User: The target is a collagen-like protein from Streptomycetaceae: MAMRGTPARRAAVVGGPLVGVLREVDRRSRSTTRVRGPVAQPVEGREGPPGPQGPPGPPATRTAAAVVETGADGSVRWDFAEAFAAPPVVGALLVTPGGGQLLTATLEEVTAAYAVVRVWRHKGGRSYAADPGQAVHLTATAAS

The starting antibody Fv, numbered sequentially along each chain, is: VH: EVQLEQSGAELMKPGASVKISCKATGYKVKYFPVEWIKQRPGHSLEWIGEILPALNEIYYNEKVKGKVTFTADASSNTAYMQLSSLTSEDSAVYYCARNLKGFDYWGQGTTLTVSS VL: DIELTQSPATLSVTPGDSVSLSCRASQSVGTDLHWYQQKSHESPRLLIKYATRRDSGIPSRFSGSGSGTDFTLSINSVETEDFGVYFCQQEYSDNFTFGGGTKLDIK

Predicted structure:
């Protein structure tokens, strides 16, 4: 539980062209103890510096989010705008598919810099890659 | 670029077993069905079956149940087909293929000759 | 098993001719039918997927049509590189099957 000055929370980053990937929104959204002068200084009658501010609340857990569509092979690659310190916990929710398709999503790979989600199309007991253009809502939460 | 490279030709005796490999480059074999196809000289293509390694979904043509076994190794990005109790009827070229909306990439084929 | 019957067995043509190859299924396969080309001493190559869609890199002179039980592969203005054997294949049932093939020969 390290409490250091909290970084300012970043507003959503806007700009640049969209190429099958929506803008990631990064919400994170950090200090106190300090040593001073002498012990028995003539401080008994003087007010010492203000006591350290109580520790900041726990740092906000960094989160990121995006909506990304499947590519030609049925996977979604999400490159984080800023790498996490370690691979994050990733959640995925499919936008309802058209045509009565039965789809599921699984994590293929998660690193500090990106995640890959595989979308499966299920037909007659077999599983196949989903069609391109299937939208997936993604979240990433710092693991610790 | 996607490629499937199969192991080399095999000359086997009846009753033996053989294992044919299919190594993929350019994609991860774990996440796509690998199809296996037999072609005897003068005959059409015959589907043997498929494996989707990630979900352990395996289908065998009923005509080859008990003769074939499919496996895959994600670390080497390689799929395998083992044929057992070989007979002269097993002499053929064997192909592996990726199934992504059809069999879109094929290995070069492995010729198996079974003779006494 | 769903049987796929291809006709004719052999088709002899001159480069520049336009041809149609037939594939008939013993029961409906919807549009779950693919076409492959196999040239001499080569692996098969996917041409048409789901009855009508050309695979990437396939020349526009190839086209597919049909649904259910009757399917056609058309080659408009055959080129010398098109000679070989053509197979249809269904993925409607659990047990995939191929047709017997149509050999496209030079006349």
């Amino acid at each position: 539980m390290a409490m250091r000055g909290t970084p300012a929370r970043r507003a959503a980053v806007v700009g640049g062209p969209l190429v099958g990937v929506l803008r990631e929104v990064d919400r994170r959204s950090r200090s106190t103890t300090r040593v001073r002068g002498p012990v028995a200084q003539p401080v008994e009658g003087r007010e010492g510096p203000p006591g350290p501010q109580g520790p900041p609340g726990p740092p906000a857990t960094r989160t990121a989010a995006a909506v990304v569509e499947t590519g030609a092979d049925g996977s979604v690659r999400w490159d984080f705008a800023e790498a996490f310190a370690a691979p994050p916990v990733v959640g995925a929710l499919l936008v309802t598919p058209g045509g009565g398709q039965l789809l599921t999503a699984t994590l293929e790979e998660v690193t500090a810099a990106y995640a890959v989600v595989r979308v499966w199309r299920h037909k007659g007991g077999r599983s196949y890659a989903a069609d391109p253009g299937q939208a997936v809502h993604l979240t990433a939460t710092a693991a610790s | 670029e996607v490629q499937l490279e199969q192991s080399g030709a095999e000359l086997m005796k009846p009753g033996a077993s053989v294992k044919i490999s299919c190594k993929a480059t350019g994609y991860k074999v774990k996440y796509f069905p690998v199809e296996w196809i037999k072609q005897r000289p003068g005959h059409s293509l015959e589907w043997i079956g498929e494996i989707l390694p990630a979900l352990n979904e395996i289908y065998y043509n009923e005509k080859v149940k008990g003769k074939v076994t499919f496996t895959a190794d994600a670390s080497s990005n390689t799929a395998y087909m083992q044929l057992s109790s070989l007979t002269s009827e097993d002499s053929a070229v064997y192909y592996c293929a990726r199934n992504l909306k059809g069999f879109d990439y094929w290995g070069q084929g492995t010729t198996l000759t079974v003779s006494s | 098993d769903i049987e796929l019957t291809q006709s004719p067995a052999t088709l002899s043509v001159t480069p520049g001719d336009s041809v149609s190859l037939s594939c008939r299924a013993s029961q409906s396969v919807g549009t779950d039918l693919h076409w492959y080309q196999q040239k001499s001493h080569e692996s098969p190559r996917l041409l048409i997927k789901y009855a009508t869609r050309r695979d990437s890199g396939i020349p526009s002179r190839f086209s597919g049509s049909g649904s259910g039980t009757d399917f056609t592969l058309s080659i408009n203005s055959v080129e010398t590189e098109d000679f070989g054997v053509y197979f249809c294949q269904q993925e409607y049932s659990d047990n995939f099957t191929f047709g017997g093939g149509t050999k496209l020969d030079i006349k």

Model: All structures and binding effects discussed here are computer predictions, not laboratory measurements.

User: What do heavy-chain p.Tyr31Leu and p.Tyr59Gly do?

Model: Tyr31 lies against target Glu108, Arg118 and Trp120, while Tyr59 meets target Arg126 and hydrogen-bonds to the Gly125 backbone. Predicted affinity falls. The antibody repositions, leucine misses Trp120, and glycine loses both partners, so the tyrosines' reach may matter.

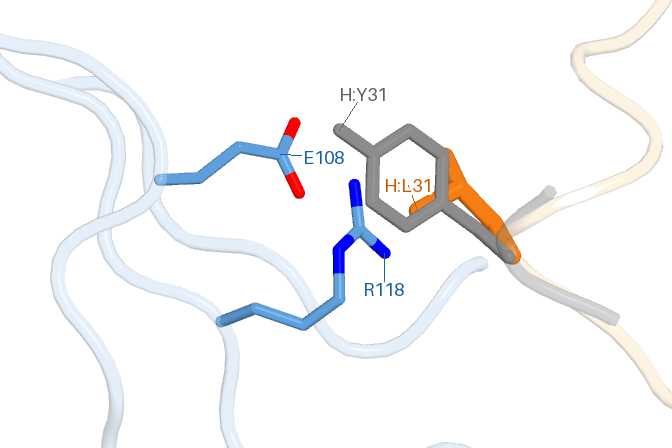
Heavy-chain p.Tyr31Leu near target Glu108 and Arg118, with the old binder overlaid on the new pose (old side chain gray, new orange, target blue). Each close-up shows one of several predicted models, with close polar atoms joined by dashes; the description keeps to bonds found in a majority of the models.

User: And heavy-chain p.Lys28Arg with p.Lys101His?

Model: Lys28 grazes target Glu108 and Glu109. Lys101 salt-bridges target Asp131 and bonds to the Ala129 backbone, but sits near positively charged Arg121. Predicted affinity is about unchanged. Arg28 makes no lasting contact, and His101 simply touches Asp131. Less repulsion and a new bond from light-chain Tyr50 to Arg121 may offset the losses.

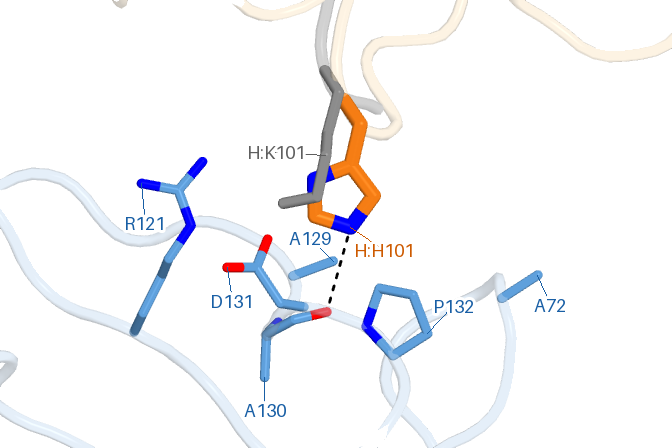
Heavy-chain p.Lys101His near target Arg121, Ala129 and Asp131.

User: What about heavy-chain p.Tyr31Asn and p.Lys101Val?

Model: These replace the ring against target Glu108, Arg118 and Trp120, and the bridge to Asp131. The mutant is a poorer predicted binder. Asn31 retains only Arg118, and Val101 skims Arg121 and Asp131. Since the histidine mutant tolerates losing that bridge, the missing ring is the likelier cause.

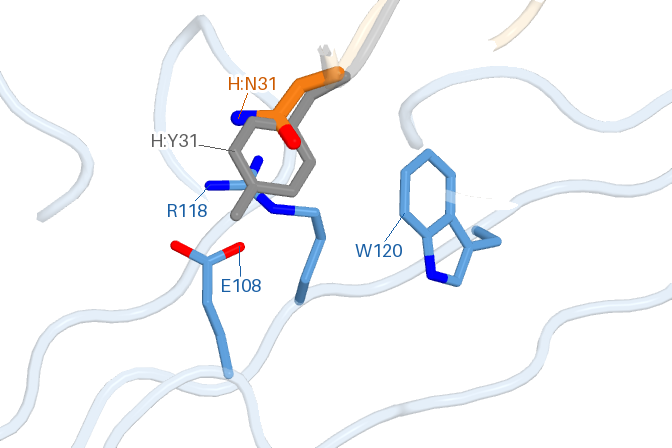
Heavy-chain p.Tyr31Asn near target Glu108, Arg118 and Trp120, with the old binder overlaid on the new pose.

User: How do heavy-chain p.Glu50Lys and p.Leu100Lys fare?

Model: Glu50 salt-bridges target Arg126, and Leu100 rests against target Asp73. The mutant is expected to be a weaker binder. Lys50 puts a positive charge beside Arg126, probably turning attraction into repulsion, while Lys100 only brushes target Ala72.

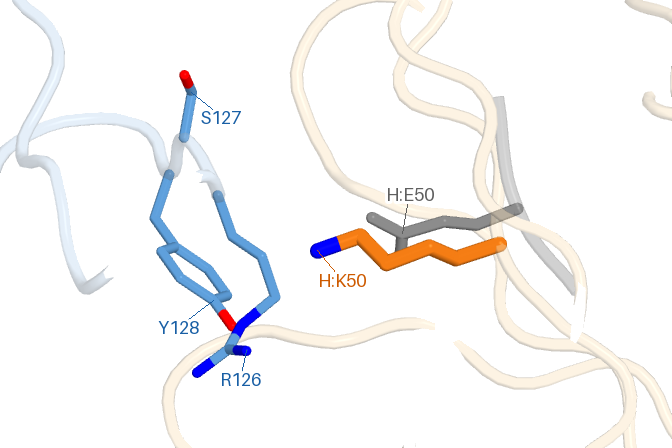
Heavy-chain p.Glu50Lys beside target Arg126, Ser127 and Tyr128.

User: Take heavy-chain p.Tyr59Glu with light-chain p.Asp32Trp.

Model: Tyr59 contacts target Gly125 and Arg126, and Asp32 salt-bridges target Lys123. This pair is inferior by the score. Glu59 touches Arg126 without bridging it and loses the Gly125 bond. Trp32 meets Lys123 but cannot pair with its charge. Either loss could be responsible.

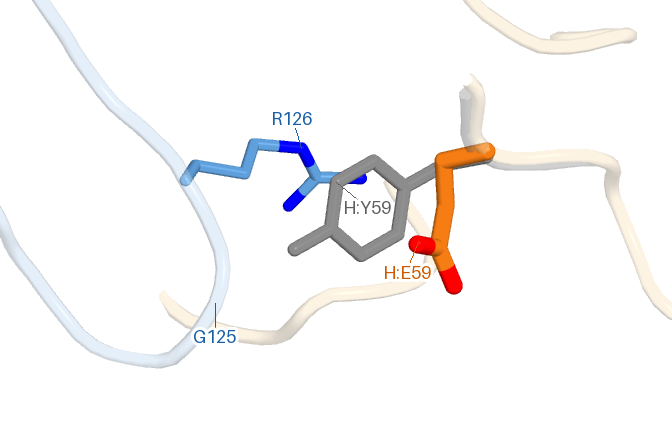
Heavy-chain p.Tyr59Glu beside target Gly125 and Arg126.

User: What happens with heavy-chain p.Tyr59Ala and p.Leu100Ile?

Model: Tyr59 bonds to target Gly125, and Leu100 touches target Asp73. Predicted affinity falls. The binder resettles, with Ala59 hardly reaching Arg126 and Ile100 finding no stable partner. Each Tyr59 replacement loses the backbone bond, suggesting that the long, hydroxyl-tipped side chain suits this spot.

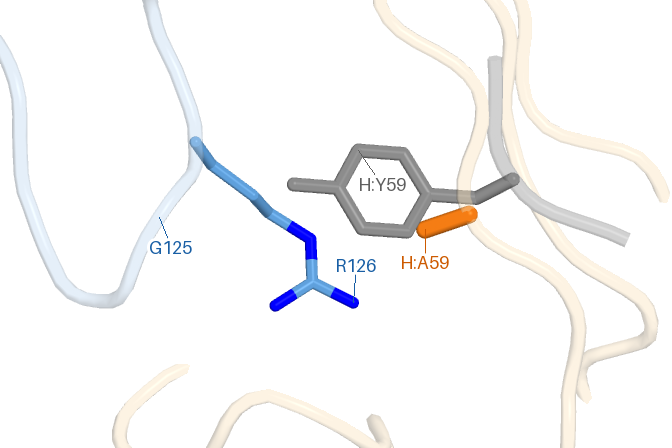
Heavy-chain p.Tyr59Ala beside target Gly125 and Arg126.

User: And heavy-chain p.Lys101Met with light-chain p.Glu91Val?

Model: Lys101 bridges target Asp131, and Glu91 lightly touches target Tyr128. The mutant is comparable by the score. In an altered pose, Met101 meets target Pro132 and Val91 disengages. Again the Asp131 bridge looks dispensable, perhaps because repulsion from Arg121 disappears with it.

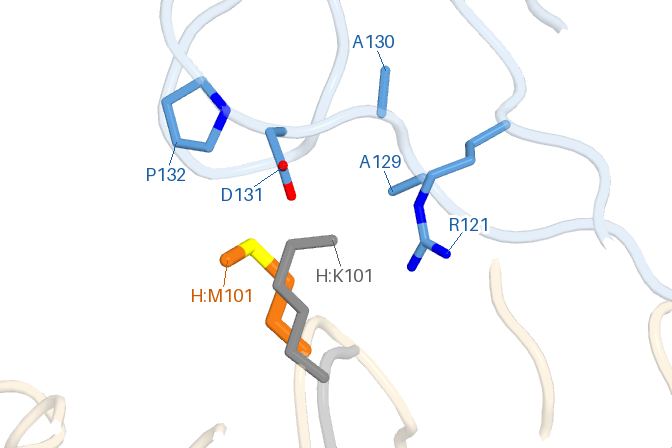
Heavy-chain p.Lys101Met near target Arg121, Asp131 and Pro132.

User: What of heavy-chain p.Tyr31Lys and p.Phe32Leu?

Model: Tyr31 covers target Glu108, Arg118 and Trp120, and Phe32 lies against Asp73 and Arg118. The result is a poorer predicted binder. Lys31 bridges Glu108 but crowds Arg118 with like charge, and Leu32 only grazes Asp73 and Ala129. Flat rings probably suit the arginine's planar end better.

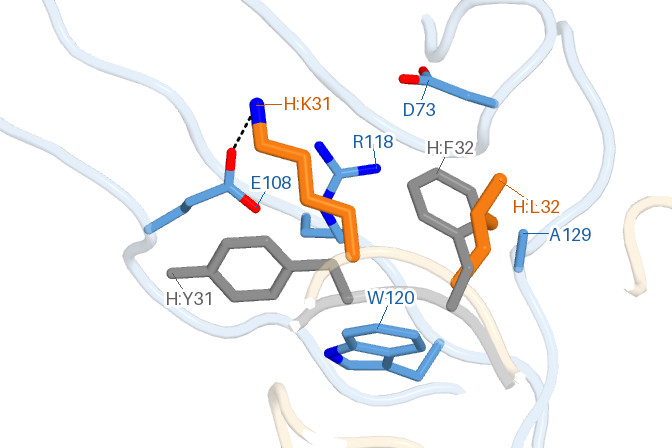
Heavy-chain p.Tyr31Lys and p.Phe32Leu near target Asp73, Glu108, Arg118 and Trp120.

User: And heavy-chain p.Tyr31Leu with p.Phe32Arg?

Model: Both original rings contact target Arg118. Predicted affinity falls sharply. No reliable arrangement emerges, so new contacts cannot be described. Removing both rings and adding positive charge near Arg118 is a plausible cause.

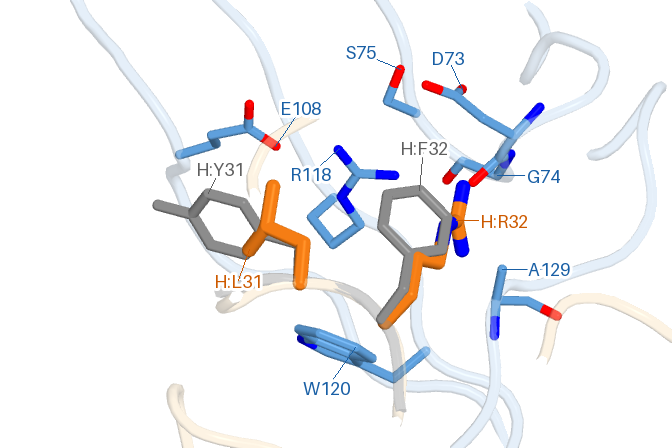
Heavy-chain p.Tyr31Leu and p.Phe32Arg overlaid on the earlier design's pose, near target Asp73, Glu108, Arg118 and Trp120.

User: How about heavy-chain p.Lys28Pro and light-chain p.Tyr50Leu?

Model: Lys28 skims target Glu108 and Glu109, and Tyr50 skims target Arg121. The mutant is expected to be a weaker binder. Neither replacement holds a contact, and heavy-chain Lys101 loses its bond to target Ala129. Such faint original contacts explain little, though proline might distort its loop.

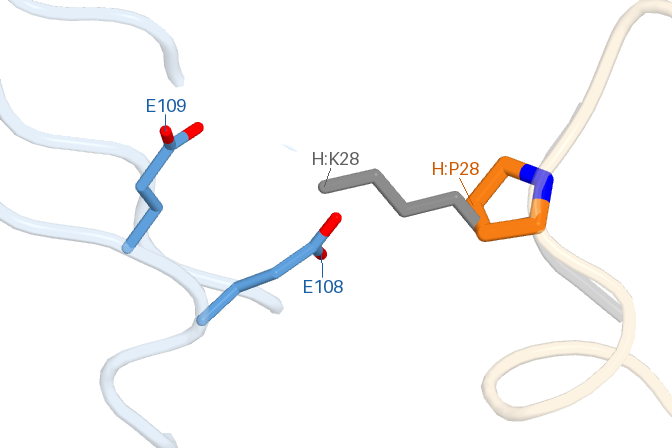
Heavy-chain p.Lys28Pro near target Glu108 and Glu109.

User: What comes of heavy-chain p.Ala54Leu and p.Glu57Thr?

Model: Ala54 sits against target Trp120, and Glu57 hydrogen-bonds to the backbone and side chain of target Ser127. The mutant is far inferior by the score. Leu54 keeps Trp120, but Thr57 disengages, and heavy-chain Leu52 and Leu55 lose Ser127 and Trp120 respectively. Threonine is probably too short, and the bulkier leucine may displace its neighbors.

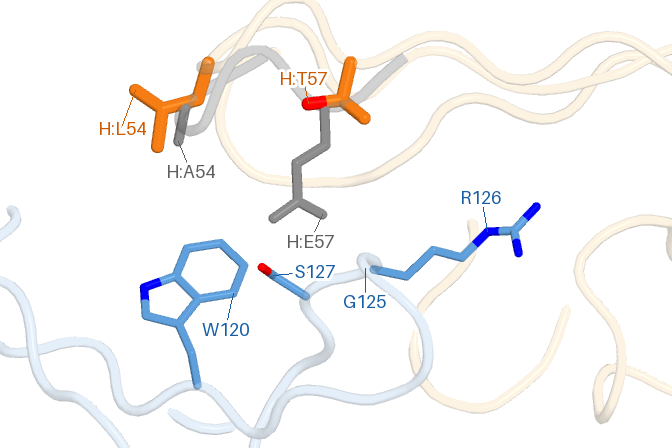
Heavy-chain p.Glu57Thr and p.Ala54Leu near target Trp120, Arg126 and Ser127.

User: What about heavy-chain p.Leu100Gln with light-chain p.Ser93Gly?

Model: Leu100 touches target Asp73, and Ser93 brushes target Arg126. Predicted affinity rises, making this the best design so far and the new base. Gln100 grazes target Ala72 and Pro132, while the Gly93 backbone bonds to Arg126. As the binder repositions, heavy-chain Tyr31 gains hydrogen bonds to target Glu108 and Arg118. Glycine's flexibility may help, but neither swap is tested alone.

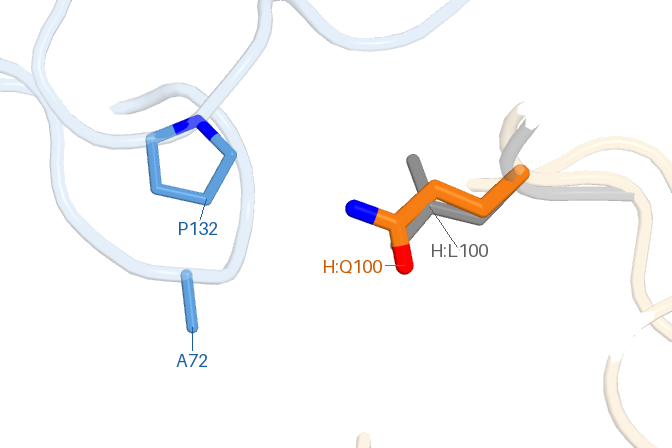
Heavy-chain p.Leu100Gln near target Ala72 and Pro132, with the old binder overlaid on the new pose.

User: On that base, what do heavy-chain p.Glu57Leu and light-chain p.Asp32Gly do?

Model: Glu57 bonds to target Ser127, and Asp32 bridges target Lys123. The mutant is expected to be a much weaker binder. The pose changes, Leu57 scarcely meets Ser127, and Gly32 has no partner. Neither side chain can supply the original polar bonds, which likely anchor this stretch of the target.

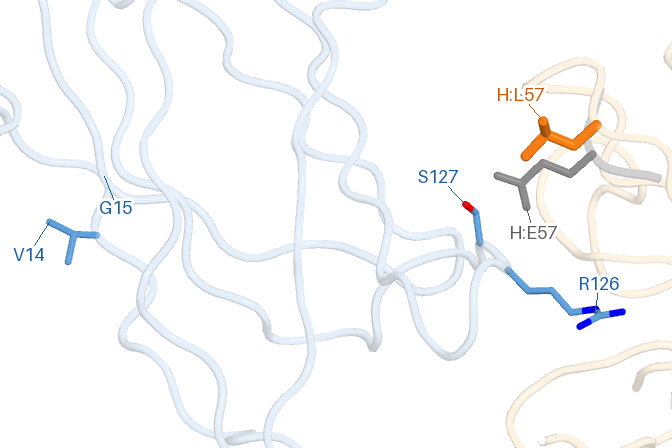
Heavy-chain p.Glu57Leu near target Arg126 and Ser127.

User: And heavy-chain p.Asn56Gly with light-chain p.Asn95Glu?

Model: Neither asparagine touches the target consistently. Predicted affinity stays about level. Their replacements make no lasting contact either, which probably explains the tolerance, and they are not kept.

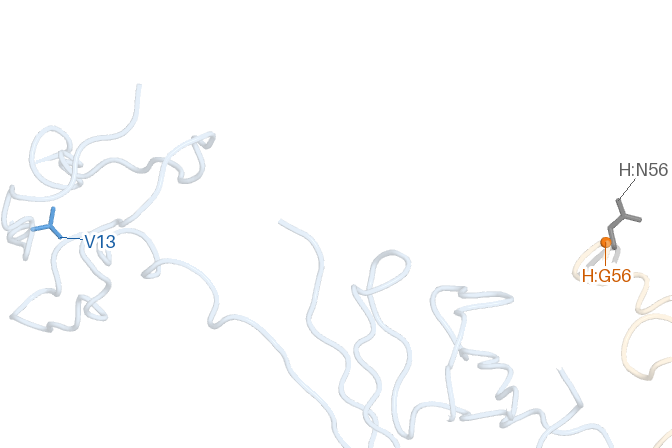
Heavy-chain p.Asn56Gly near target Val13.

User: How do heavy-chain p.Pro33Ile and light-chain p.Tyr92Lys fare?

Model: Pro33 lies against target Tyr128, while Tyr92 has no regular partner. This is a better predicted binder than the best design so far, so both swaps carry forward. Ile33 keeps Tyr128, and Lys92 stays unengaged. In the adjusted pose, heavy-chain Glu50 rests against target Arg126 again and heavy-chain Gln100 bonds to the target Ala129 backbone, though light-chain Glu91 loses a bond to Tyr128. Isoleucine may fit the ring better, but the credit cannot be divided.

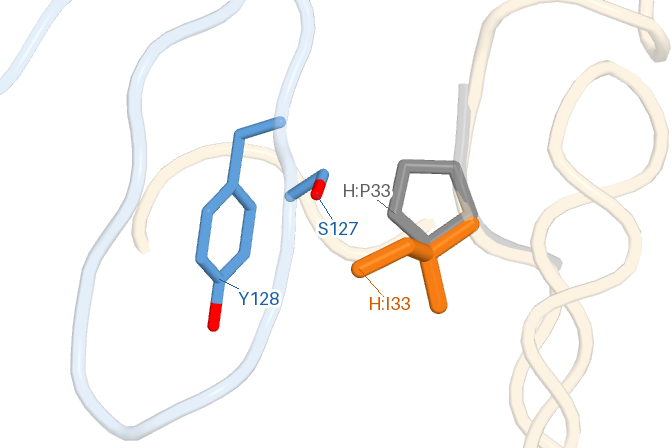
Heavy-chain p.Pro33Ile beside target Ser127 and Tyr128.

User: And heavy-chain p.Ile33Phe with light-chain p.Phe96Leu?

Model: Ile33 contacts target Tyr128, and Phe96 contacts target Arg126. Predicted affinity falls. The binder moves, with Phe33 leaving Tyr128 for Arg126 and Ser127, while Leu96 still meets Arg126. Phenylalanine may be too bulky at 33, and leucine lacks a ring to face the arginine's charge.

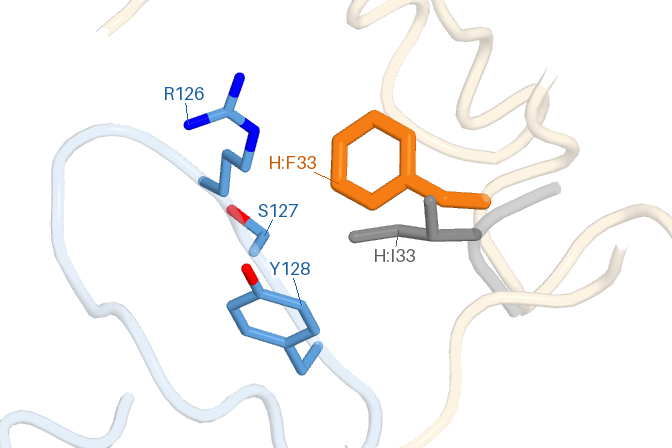
Heavy-chain p.Ile33Phe beside target Arg126, Ser127 and Tyr128.

User: Which design comes out best?

Model: The one carrying heavy-chain p.Pro33Ile and p.Leu100Gln with light-chain p.Tyr92Lys and p.Ser93Gly. It is a better predicted binder than the start, with a confidently modelled interface.

Its sequence is: VH: EVQLEQSGAELMKPGASVKISCKATGYKVKYFIVEWIKQRPGHSLEWIGEILPALNEIYYNEKVKGKVTFTADASSNTAYMQLSSLTSEDSAVYYCARNQKGFDYWGQGTTLTVSS VL: DIELTQSPATLSVTPGDSVSLSCRASQSVGTDLHWYQQKSHESPRLLIKYATRRDSGIPSRFSGSGSGTDFTLSINSVETEDFGVYFCQQEKGDNFTFGGGTKLDIK

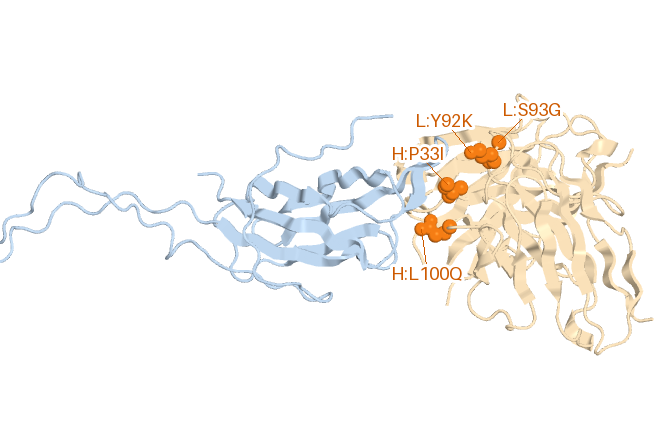
The final complex, with the target pale blue, the binder pale orange and the changed side chains as orange spheres.

User: What does this target want from a binder?

Model: With the caveat that every swap comes paired, the predictions favor acidic partners for the target stretch from Lys123 to Ser127: light-chain Asp32 for Lys123, heavy-chain Glu50 for Arg126 and heavy-chain Glu57 for Ser127. They favor rings at heavy-chain 31 and 32 by target Glu108, Arg118 and Asp73, tyrosine at heavy-chain 59 for Gly125, and phenylalanine at light-chain 96 for Arg126.

Heavy-chain Leu52, Ala54 and Leu55 give target Trp120 a nonpolar surface, and isoleucine at heavy-chain 33 appears to suit Tyr128. Glutamine at heavy-chain 100 is favored together with glycine at light-chain 93, while heavy-chain 101 accepts some variation.

The predictions argue against stripping away the interface rings or acids, adding positive charge beside target Arg118 or Arg126, and possibly overfilling heavy-chain 33 or 54.